The binder, an antibody Fv, covers a largely helical surface of 60S ribosomal protein L38 from lamiids, along with neighboring loops and a strand. Every binding verdict here rests on computed structures and outcomes, with nothing measured.

Target sequence: MPMQIHEIKYFLLTARRKDARSVKIKRSKDVVKFKVRCSNYLYMLCVFDMEKADKLKQLLPPGLSVQDL

Starting design: VH: QVQLVESGPALVKPTQTLTLTCSFSGFSLSSTSFLVSWIRQPPGKALEWLALIIFNDGKFYSSSLKTRLTISKDTSKSQVVLTMTNMDPVDTATYYCARDLPDSNTDSIPYGLWGRGTLVTVSS VL: QPVLTQPPSASGTPGQRVTISCSGSSSSLADYYISWYQQVPGTAPKLLIYGNNNRPSGVPDRFSGSKSATSASLAISGLQSEDEADYYCAASTLATIDSPVFGGGTKLTVL

Backbone model:
Amino acid sequence: MPMQIHEIKYFLLTARRKDARSVKIKRSKDVVKFKVRCSNYLYMLCVFDMEKADKLKQLLPPGLSVQDL
Amino acid sequence: QVQLVESGPALVKPTQTLTLTCSFSGFSLSSTSFLVSWIRQPPGKALEWLALIIFNDGKFYSSSLKTRLTISKDTSKSQVVLTMTNMDPVDTATYYCARDLPDSNTDSIPYGLWGRGTLVTVSS
Amino acid sequence: QPVLTQPPSASGTPGQRVTISCSGSSSSLADYYISWYQQVPGTAPKLLIYGNNNRPSGVPDRFSGSKSATSASLAISGLQSEDEADYYCAASTLATIDSPVFGGGTKLTVL
Repeated sequence: MPMQIHEIKYFLLTARRKDARSVKIKRSKDVVKFKVRCSNYLYMLCVFDMEKADKLKQLLPPGLSVQDL
Repeated sequence: QVQLVESGPALVKPTQTLTLTCSFSGFSLSSTSFLVSWIRQPPGKALEWLALIIFNDGKFYSSSLKTRLTISKDTSKSQVVLTMTNMDPVDTATYYCARDLPDSNTDSIPYGLWGRGTLVTVSS
Repeated sequence: QPVLTQPPSASGTPGQRVTISCSGSSSSLADYYISWYQQVPGTAPKLLIYGNNNRPSGVPDRFSGSKSATSASLAISGLQSEDEADYYCAASTLATIDSPVFGGGTKLTVL
């Protein structure tokens, strides 16, 4: 069960942890869900603004595996 | 009432390791909006960011000092700890801990709350 | 990441309006959120303004913030003797979130 993060800042910091492995992005009509897998936890952020979601994707660490569905 | 209080030695010899503790009251370190930074200020000089830690143990360091710094937290004691190795007289400063506050409009308020600071003097 | 430049000093007389600037020398501030901190000598910094122009509870409304694409300003109207302090800007954006930066500070003298 993913732990939900409510702030874009704290999700991005979580994705920049050394133990972050991958991010999955799932897009729906009303929400974009970002899920970052770390060693022991899955963290999720819900972004309701598509422009903010696109900006966040661009800021994900370049060495991180990103699946955009 | 939310408070942050720094503690540690007032005087350190060159090459020694400094350990500073930031103690919290009035909020939970388990909050997913928890973010604490350490910031220092040499006498008469500007503020310099050192490190931060978030609720899920994500840790980030000043690039110039990263080999000398370790940050950790103890949720049960409501404490954040900074360790800085190989102290030098140029490291003489007041050391502060500061907390971001959550904000629905701007995502967060950087350094919204500050401790009183603790002066650390490194002998010459 | 930007270098934030502030004038090293500013001054005014009681009742005047004073502004303190904060400019990014190497990049635009358009995507940045600016915060301002007051530091009375011998004390810790205190938040005055966040998110460019928001005032936290307990900060008098004579303090205000503004930002353009190239600079930010802290304005103090109705200047009082207790406003004599050092003032720091800080800038953050999602791109620099793990390496925040402070301006060099401005020493405000109340004449």

The covered helical stretch runs from target I8 to R16, with I5, E7, R17, Y43 and L59 nearby. Binder residues are marked HC (heavy chain) or LC (light chain) and numbered sequentially along each chain. Each variant is built on and compared with the incumbent, the best design so far.

## HC 33 and LC 95

HC S33 lies against target Y10 and makes a backbone hydrogen bond to it, while LC A95 grazes R16 and L59. Would you expect S to L at HC position 33, with A to W at LC position 95, to loosen the binder's hold?

No, the predicted hold is about the same, and the incumbent stays. HC L33 packs against target I5 and Y10, and LC W95 against K55 and L59. Lost hydrogen bonds to K9, Y10 and R16 may offset this packing.

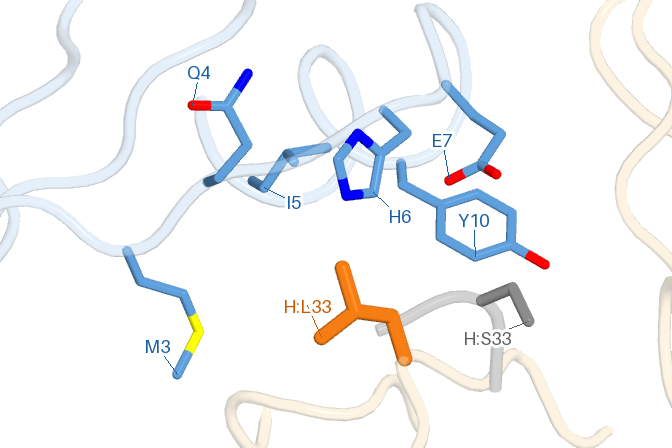
S to L at HC position 33 near target I5 and Y10, with old side chains gray, new ones orange and target residues blue. In every panel, a dashed line is a polar contact in that particular model; the description keeps to bonds found in a majority of the models.

## HC 58 and 108

HC G58 brushes target R17, and HC S108 hydrogen-bonds to K9. Which way does affinity shift with G to D at position 58 and S to N at position 108?

Downward; predicted affinity drops sharply. No reliable pose emerges, so contacts cannot explain the loss.

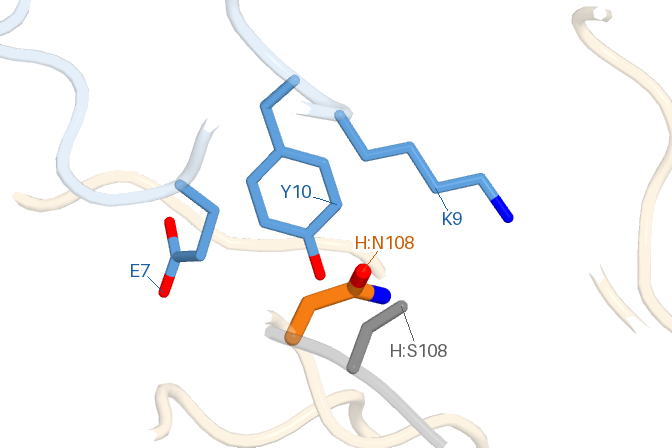
S to N at HC position 108 near target E7, K9 and Y10.

## HC 56 and 107

HC N56 hydrogen-bonds to target T14, makes a backbone bond to R17 and rests on Y43. HC D107 bonds to the K9 backbone. Does a variant with N to R at position 56 and D to T at position 107 retain less affinity than the incumbent?

Yes, it is predicted to retain far less. HC R56 reaches target M3 and Y41 but gives up T14, and HC T107 makes no lasting contact. The longer reach apparently cannot replace the lost bonds.

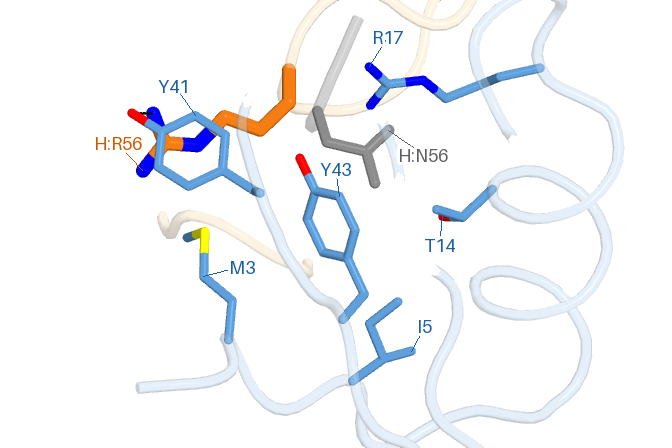
N to R at HC position 56 near target T14, R17, Y41 and Y43.

## HC 33, 60 and 107

HC S33 touches target Y10, HC F60 covers L13 and R16, and HC D107 bonds to the K9 backbone. Would you expect S to T at position 33, F to I at position 60 and D to S at position 107 to loosen the hold?

Yes, the modelled hold loosens. HC T33 keeps only its backbone bond, HC I60 misses target R16, and HC S107 merely skims E7. Isoleucine may lack the breadth to span L13 and R16, though the blame cannot be separated.

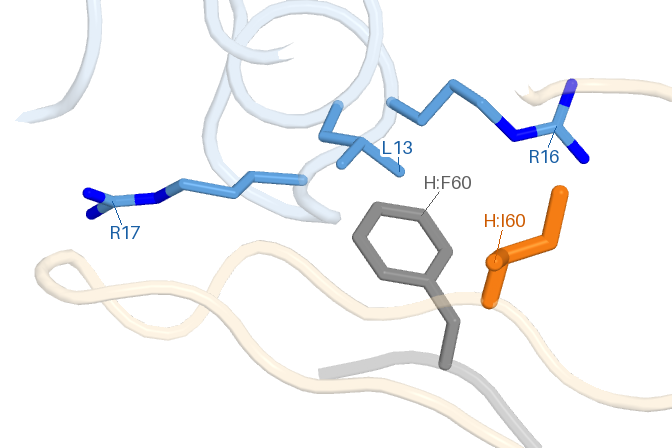
F to I at HC position 60 near target L13, R16 and R17.

## HC 34, 54 and 58

HC F34 grazes target Y10, HC I54 sits on L13, and HC G58 brushes R17. Where does affinity go with F to Y at position 34, I to V at position 54 and G to K at position 58?

Downward; computed affinity falls steeply, again without a trustworthy pose. Both variants without a pose replace HC G58, hinting that glycine's small size or backbone flexibility matters.

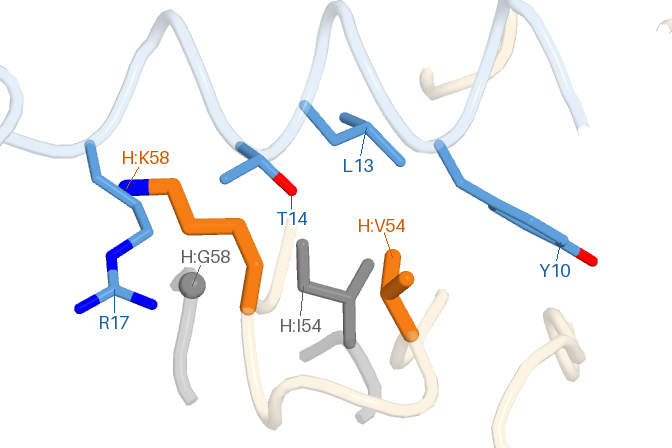
I to V at HC position 54 and G to K at position 58 near target L13 and R17.

## LC 56 and 95

LC P56 has no steady contact, and LC A95 grazes target R16 and L59. Does a variant with P to L at position 56 and A to R at position 95 retain less affinity?

No, it is predicted to hold more, and both substitutions carry forward. LC R95 makes a backbone hydrogen bond to target R16 and packs against L59, probably through its long aliphatic stem. LC L56 stays out of contact, making arginine the likelier, though unproven, contributor.

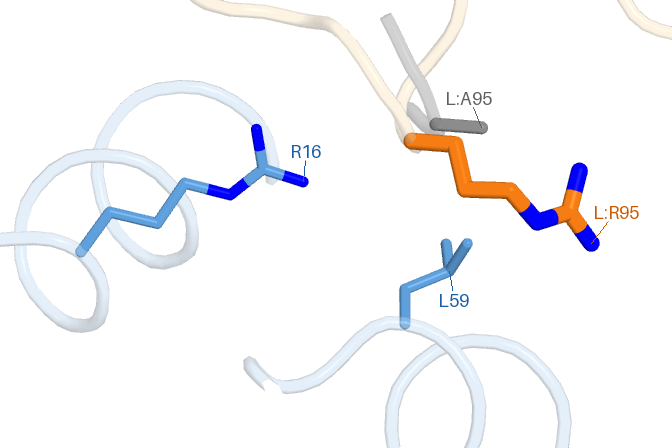
A to R at LC position 95 near target R16 and L59.

## HC 100, LC 94 and LC 97

HC D100 forms a salt bridge with target K9. LC L94 nestles against I8, L12 and L59 with a backbone bond to R16, and LC I97 touches K9 and L13. Would you expect D to L at HC position 100, L to W at LC position 94 and I to V at LC position 97 to loosen the hold?

Yes, it loosens in the prediction, and the pose shifts. The salt bridge disappears, LC W94 moves to target K9, Y10 and L13, and LC V97 keeps only L13. Losing both a charge partner and leucine's hydrophobic fit plausibly explains the decline.

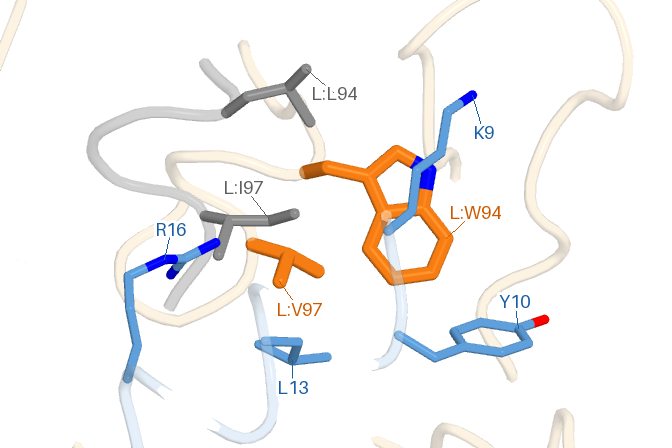
L to W at LC position 94 and I to V at position 97 near target K9, Y10, L13 and R16, with the old binder laid onto the new pose.

## HC 55, LC 94 and LC 95

HC F55 covers target I5 and Y10. LC L94 touches I8, L12 and L59, LC R95 touches L59, and both make backbone bonds to R16. Which way does affinity move with F to S at HC position 55, L to I at LC position 94 and R to H at LC position 95?

Downward; predicted affinity drops. HC S55 trades its packing for a hydrogen bond to target Y10, LC I94 loses I8 and L12, and LC H95 loses L59. The salt bridge from LC D98 to R16 also goes. Thinner hydrophobic coverage is a likely cause.

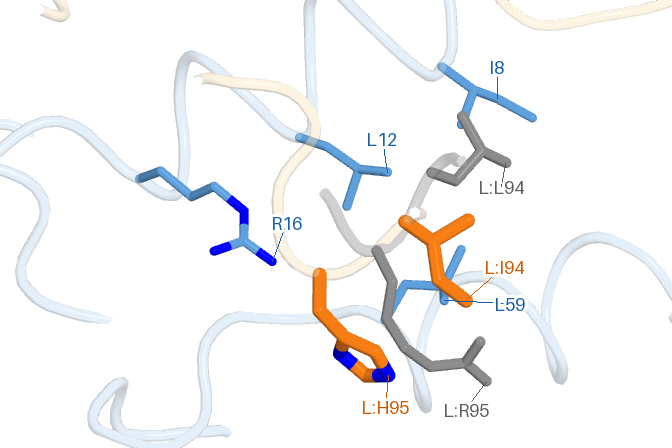
L to I at LC position 94 and R to H at position 95 near target I8, L12, R16 and L59.

## HC 55, 58 and 108

HC F55 covers target I5 and Y10, HC G58 brushes R17, and HC S108 now only skims K9 and Y10. Does a variant with F to M at position 55, G to E at position 58 and S to D at position 108 retain less affinity?

Yes, far less in the model. HC M55 loses target I5, HC E58 lies against R17, and HC D108 bonds to the I8 and K9 backbone. The pose shifts, and HC F60 and LC R95 lose R16, which may outweigh the gains.

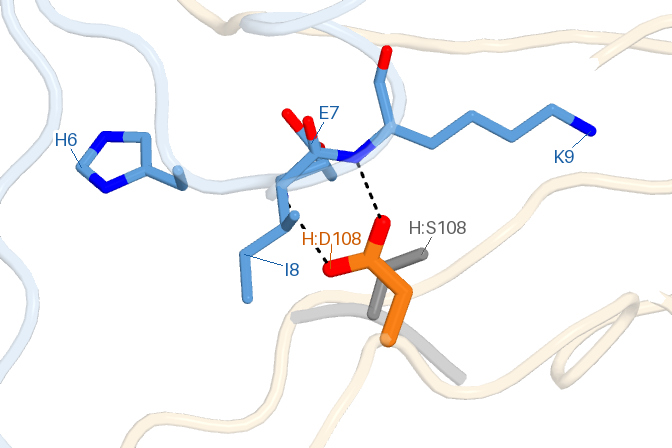
S to D at HC position 108 near target E7, I8 and K9, with the old binder laid onto the new pose.

## HC 54, 56 and 100

HC I54 sits on target L13, HC N56 engages T14, R17 and Y43, and HC D100 pairs with K9. Would you expect I to H at position 54, N to F at position 56 and D to I at position 100 to loosen the hold?

Yes, the computed hold loosens greatly. HC H54 adds target T14 and HC F56 adds M3 and I5, but the T14 hydrogen bond and K9 salt bridge vanish. Nonpolar side chains seem poor replacements at these polar sites.

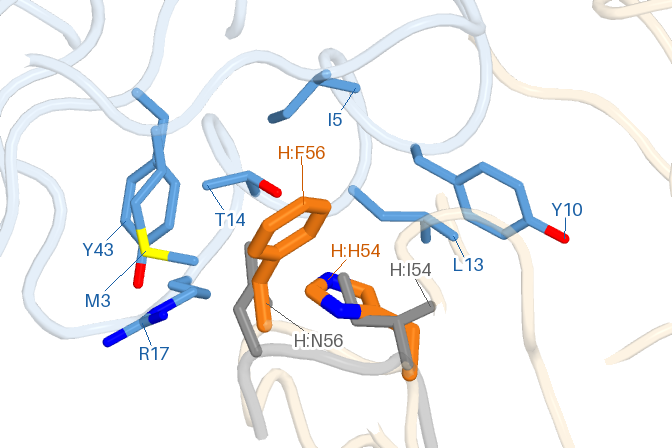
N to F at HC position 56 and I to H at position 54 near target I5, L13, T14 and Y43.

## HC 102 and LC 54

Neither HC P102 nor LC N54 steadily touches the target. In which direction do P to S at HC position 102 and N to K at LC position 54 shift affinity?

Upward; predicted affinity rises, and both substitutions carry forward. HC S102 hydrogen-bonds to target E7, while LC K54 makes no lasting contact. The new hydroxyl or a freer loop may help, but neither substitution is tested alone.

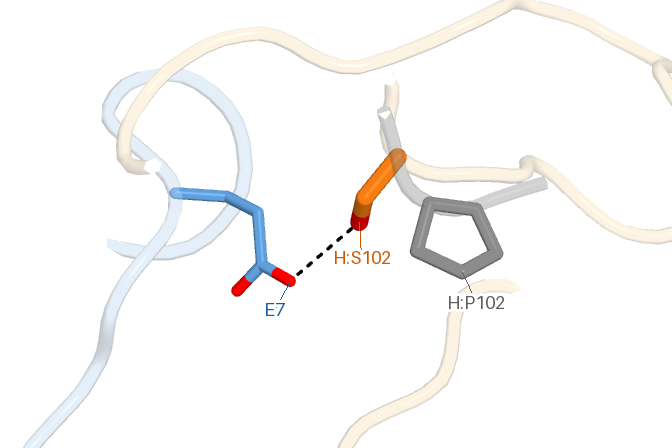
P to S at HC position 102 near target E7.

## HC 54, 56 and 106

HC I54 sits on target L13, and HC N56 bonds to T14 and R17 beside Y43. HC T106 rests on I8, backbone bonded to backbone. Does a variant with I to L at position 54, N to D at position 56 and T to A at position 106 retain less affinity?

Yes, it is predicted to retain much less. HC L54 adds target Y10, and HC D56 keeps T14 and gains a salt bridge with R17, but HC A106 loses I8. The contacts do not readily explain so large a drop.

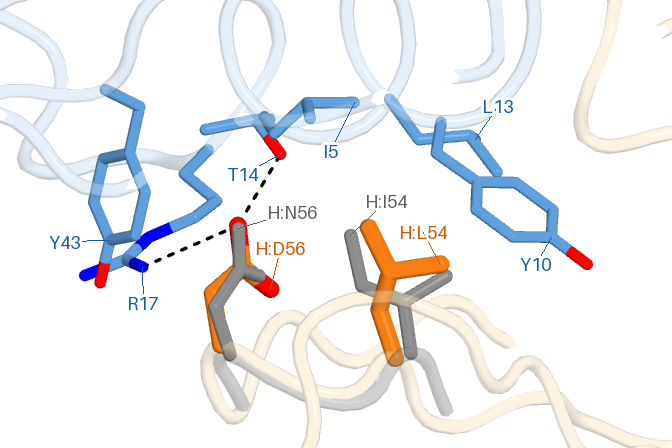
N to D at HC position 56 and I to L at position 54 near target Y10, L13, T14 and R17.

## HC 54 and 56

HC I54 still touches target L13, and HC N56 holds T14, R17 and Y43. Would you expect I to Y at position 54 and N to E at position 56 to loosen the hold?

Yes, the predicted hold is far looser. HC Y54 adds target Y10, and HC E56 forms a salt bridge with R17 and bonds to Y43 but loses T14. HC F60 slips off R16. Every replacement of HC N56 accompanies a large decline, suggesting that its compact, neutral amide fits especially well.

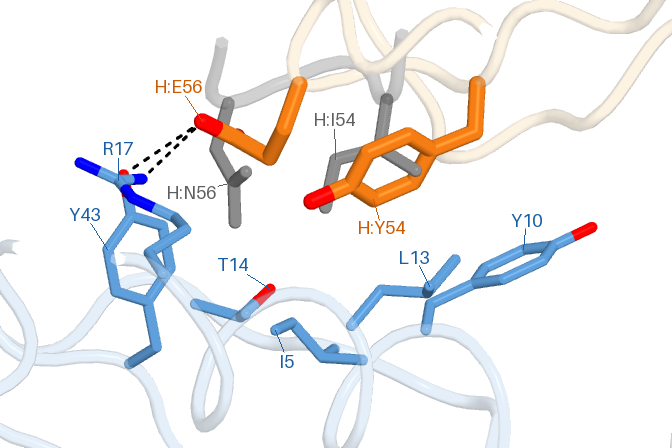
N to E at HC position 56 and I to Y at position 54 near target Y10, T14, R17 and Y43.

## HC 54, 103 and 110

HC I54 touches target L13, while HC D103 and P110 make no steady contact. Which way does affinity shift with I to L at position 54, D to S at position 103 and P to A at position 110?

Upward; modelled affinity rises, and all three substitutions carry forward. HC L54 spans target Y10 and L13. HC S103 and A110 stay out of contact but may reshape their loop: HC D100 gains a bond to Y10 and HC S108 one to K9, while HC S102 and T106 lose theirs to E7 and I8. Leucine at HC 54 also appeared in a much poorer variant, so its companions evidently matter.

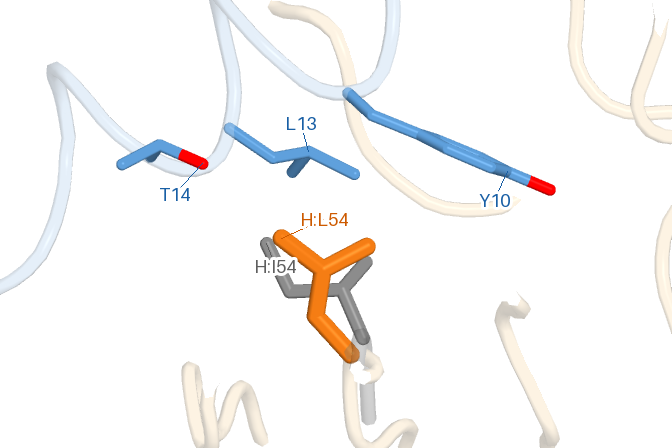
I to L at HC position 54 near target Y10, L13 and T14.

## HC 35 and 102

HC L35 and S102 both lie against target Y10. Does a variant with L to G at position 35 and S to Q at position 102 retain less affinity?

Yes, it retains less in the prediction. HC G35 offers only a backbone bond to target Y10, and HC Q102 scarcely reaches it. The tyrosine ring probably loses useful packing.

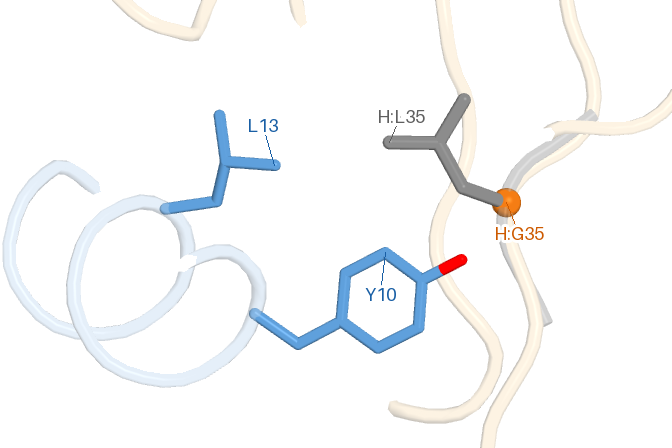
L to G at HC position 35 near target Y10 and L13.

## What this target wants

The best design combines HC L54, S102, S103 and A110 with LC K54, L56 and R95. It is predicted to bind far better than the start, with a confidently modelled interface.

Best design: VH: QVQLVESGPALVKPTQTLTLTCSFSGFSLSSTSFLVSWIRQPPGKALEWLALILFNDGKFYSSSLKTRLTISKDTSKSQVVLTMTNMDPVDTATYYCARDLSSSNTDSIAYGLWGRGTLVTVSS VL: QPVLTQPPSASGTPGQRVTISCSGSSSSLADYYISWYQQVPGTAPKLLIYGNNKRLSGVPDRFSGSKSATSASLAISGLQSEDEADYYCAASTLRTIDSPVFGGGTKLTVL

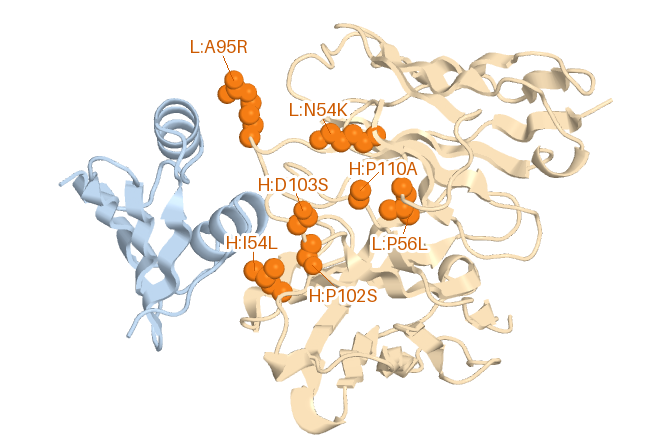
The whole final complex, with the target pale blue, the binder pale orange and side chains that differ from the start as orange spheres.

The predictions favor hydrophobic cover for target Y10 and L13: leucines at HC 35 and 54, phenylalanines at HC 55 and 60, and isoleucine at LC 97. They favor leucine at LC 94 against target L12 and L59, with arginine at LC 95 engaging L59 and R16. The preferred polar partners are aspartate at HC 100 for target K9 and asparagine at HC 56 for T14 and R17, with a small serine at HC 102 beside Y10.

They disfavor charged replacements for HC G58, charged or bulky residues at HC 56, nonpolar residues at HC 100 and trimming the hydrophobic cover. Because substitutions always come in groups, each preference remains an inference.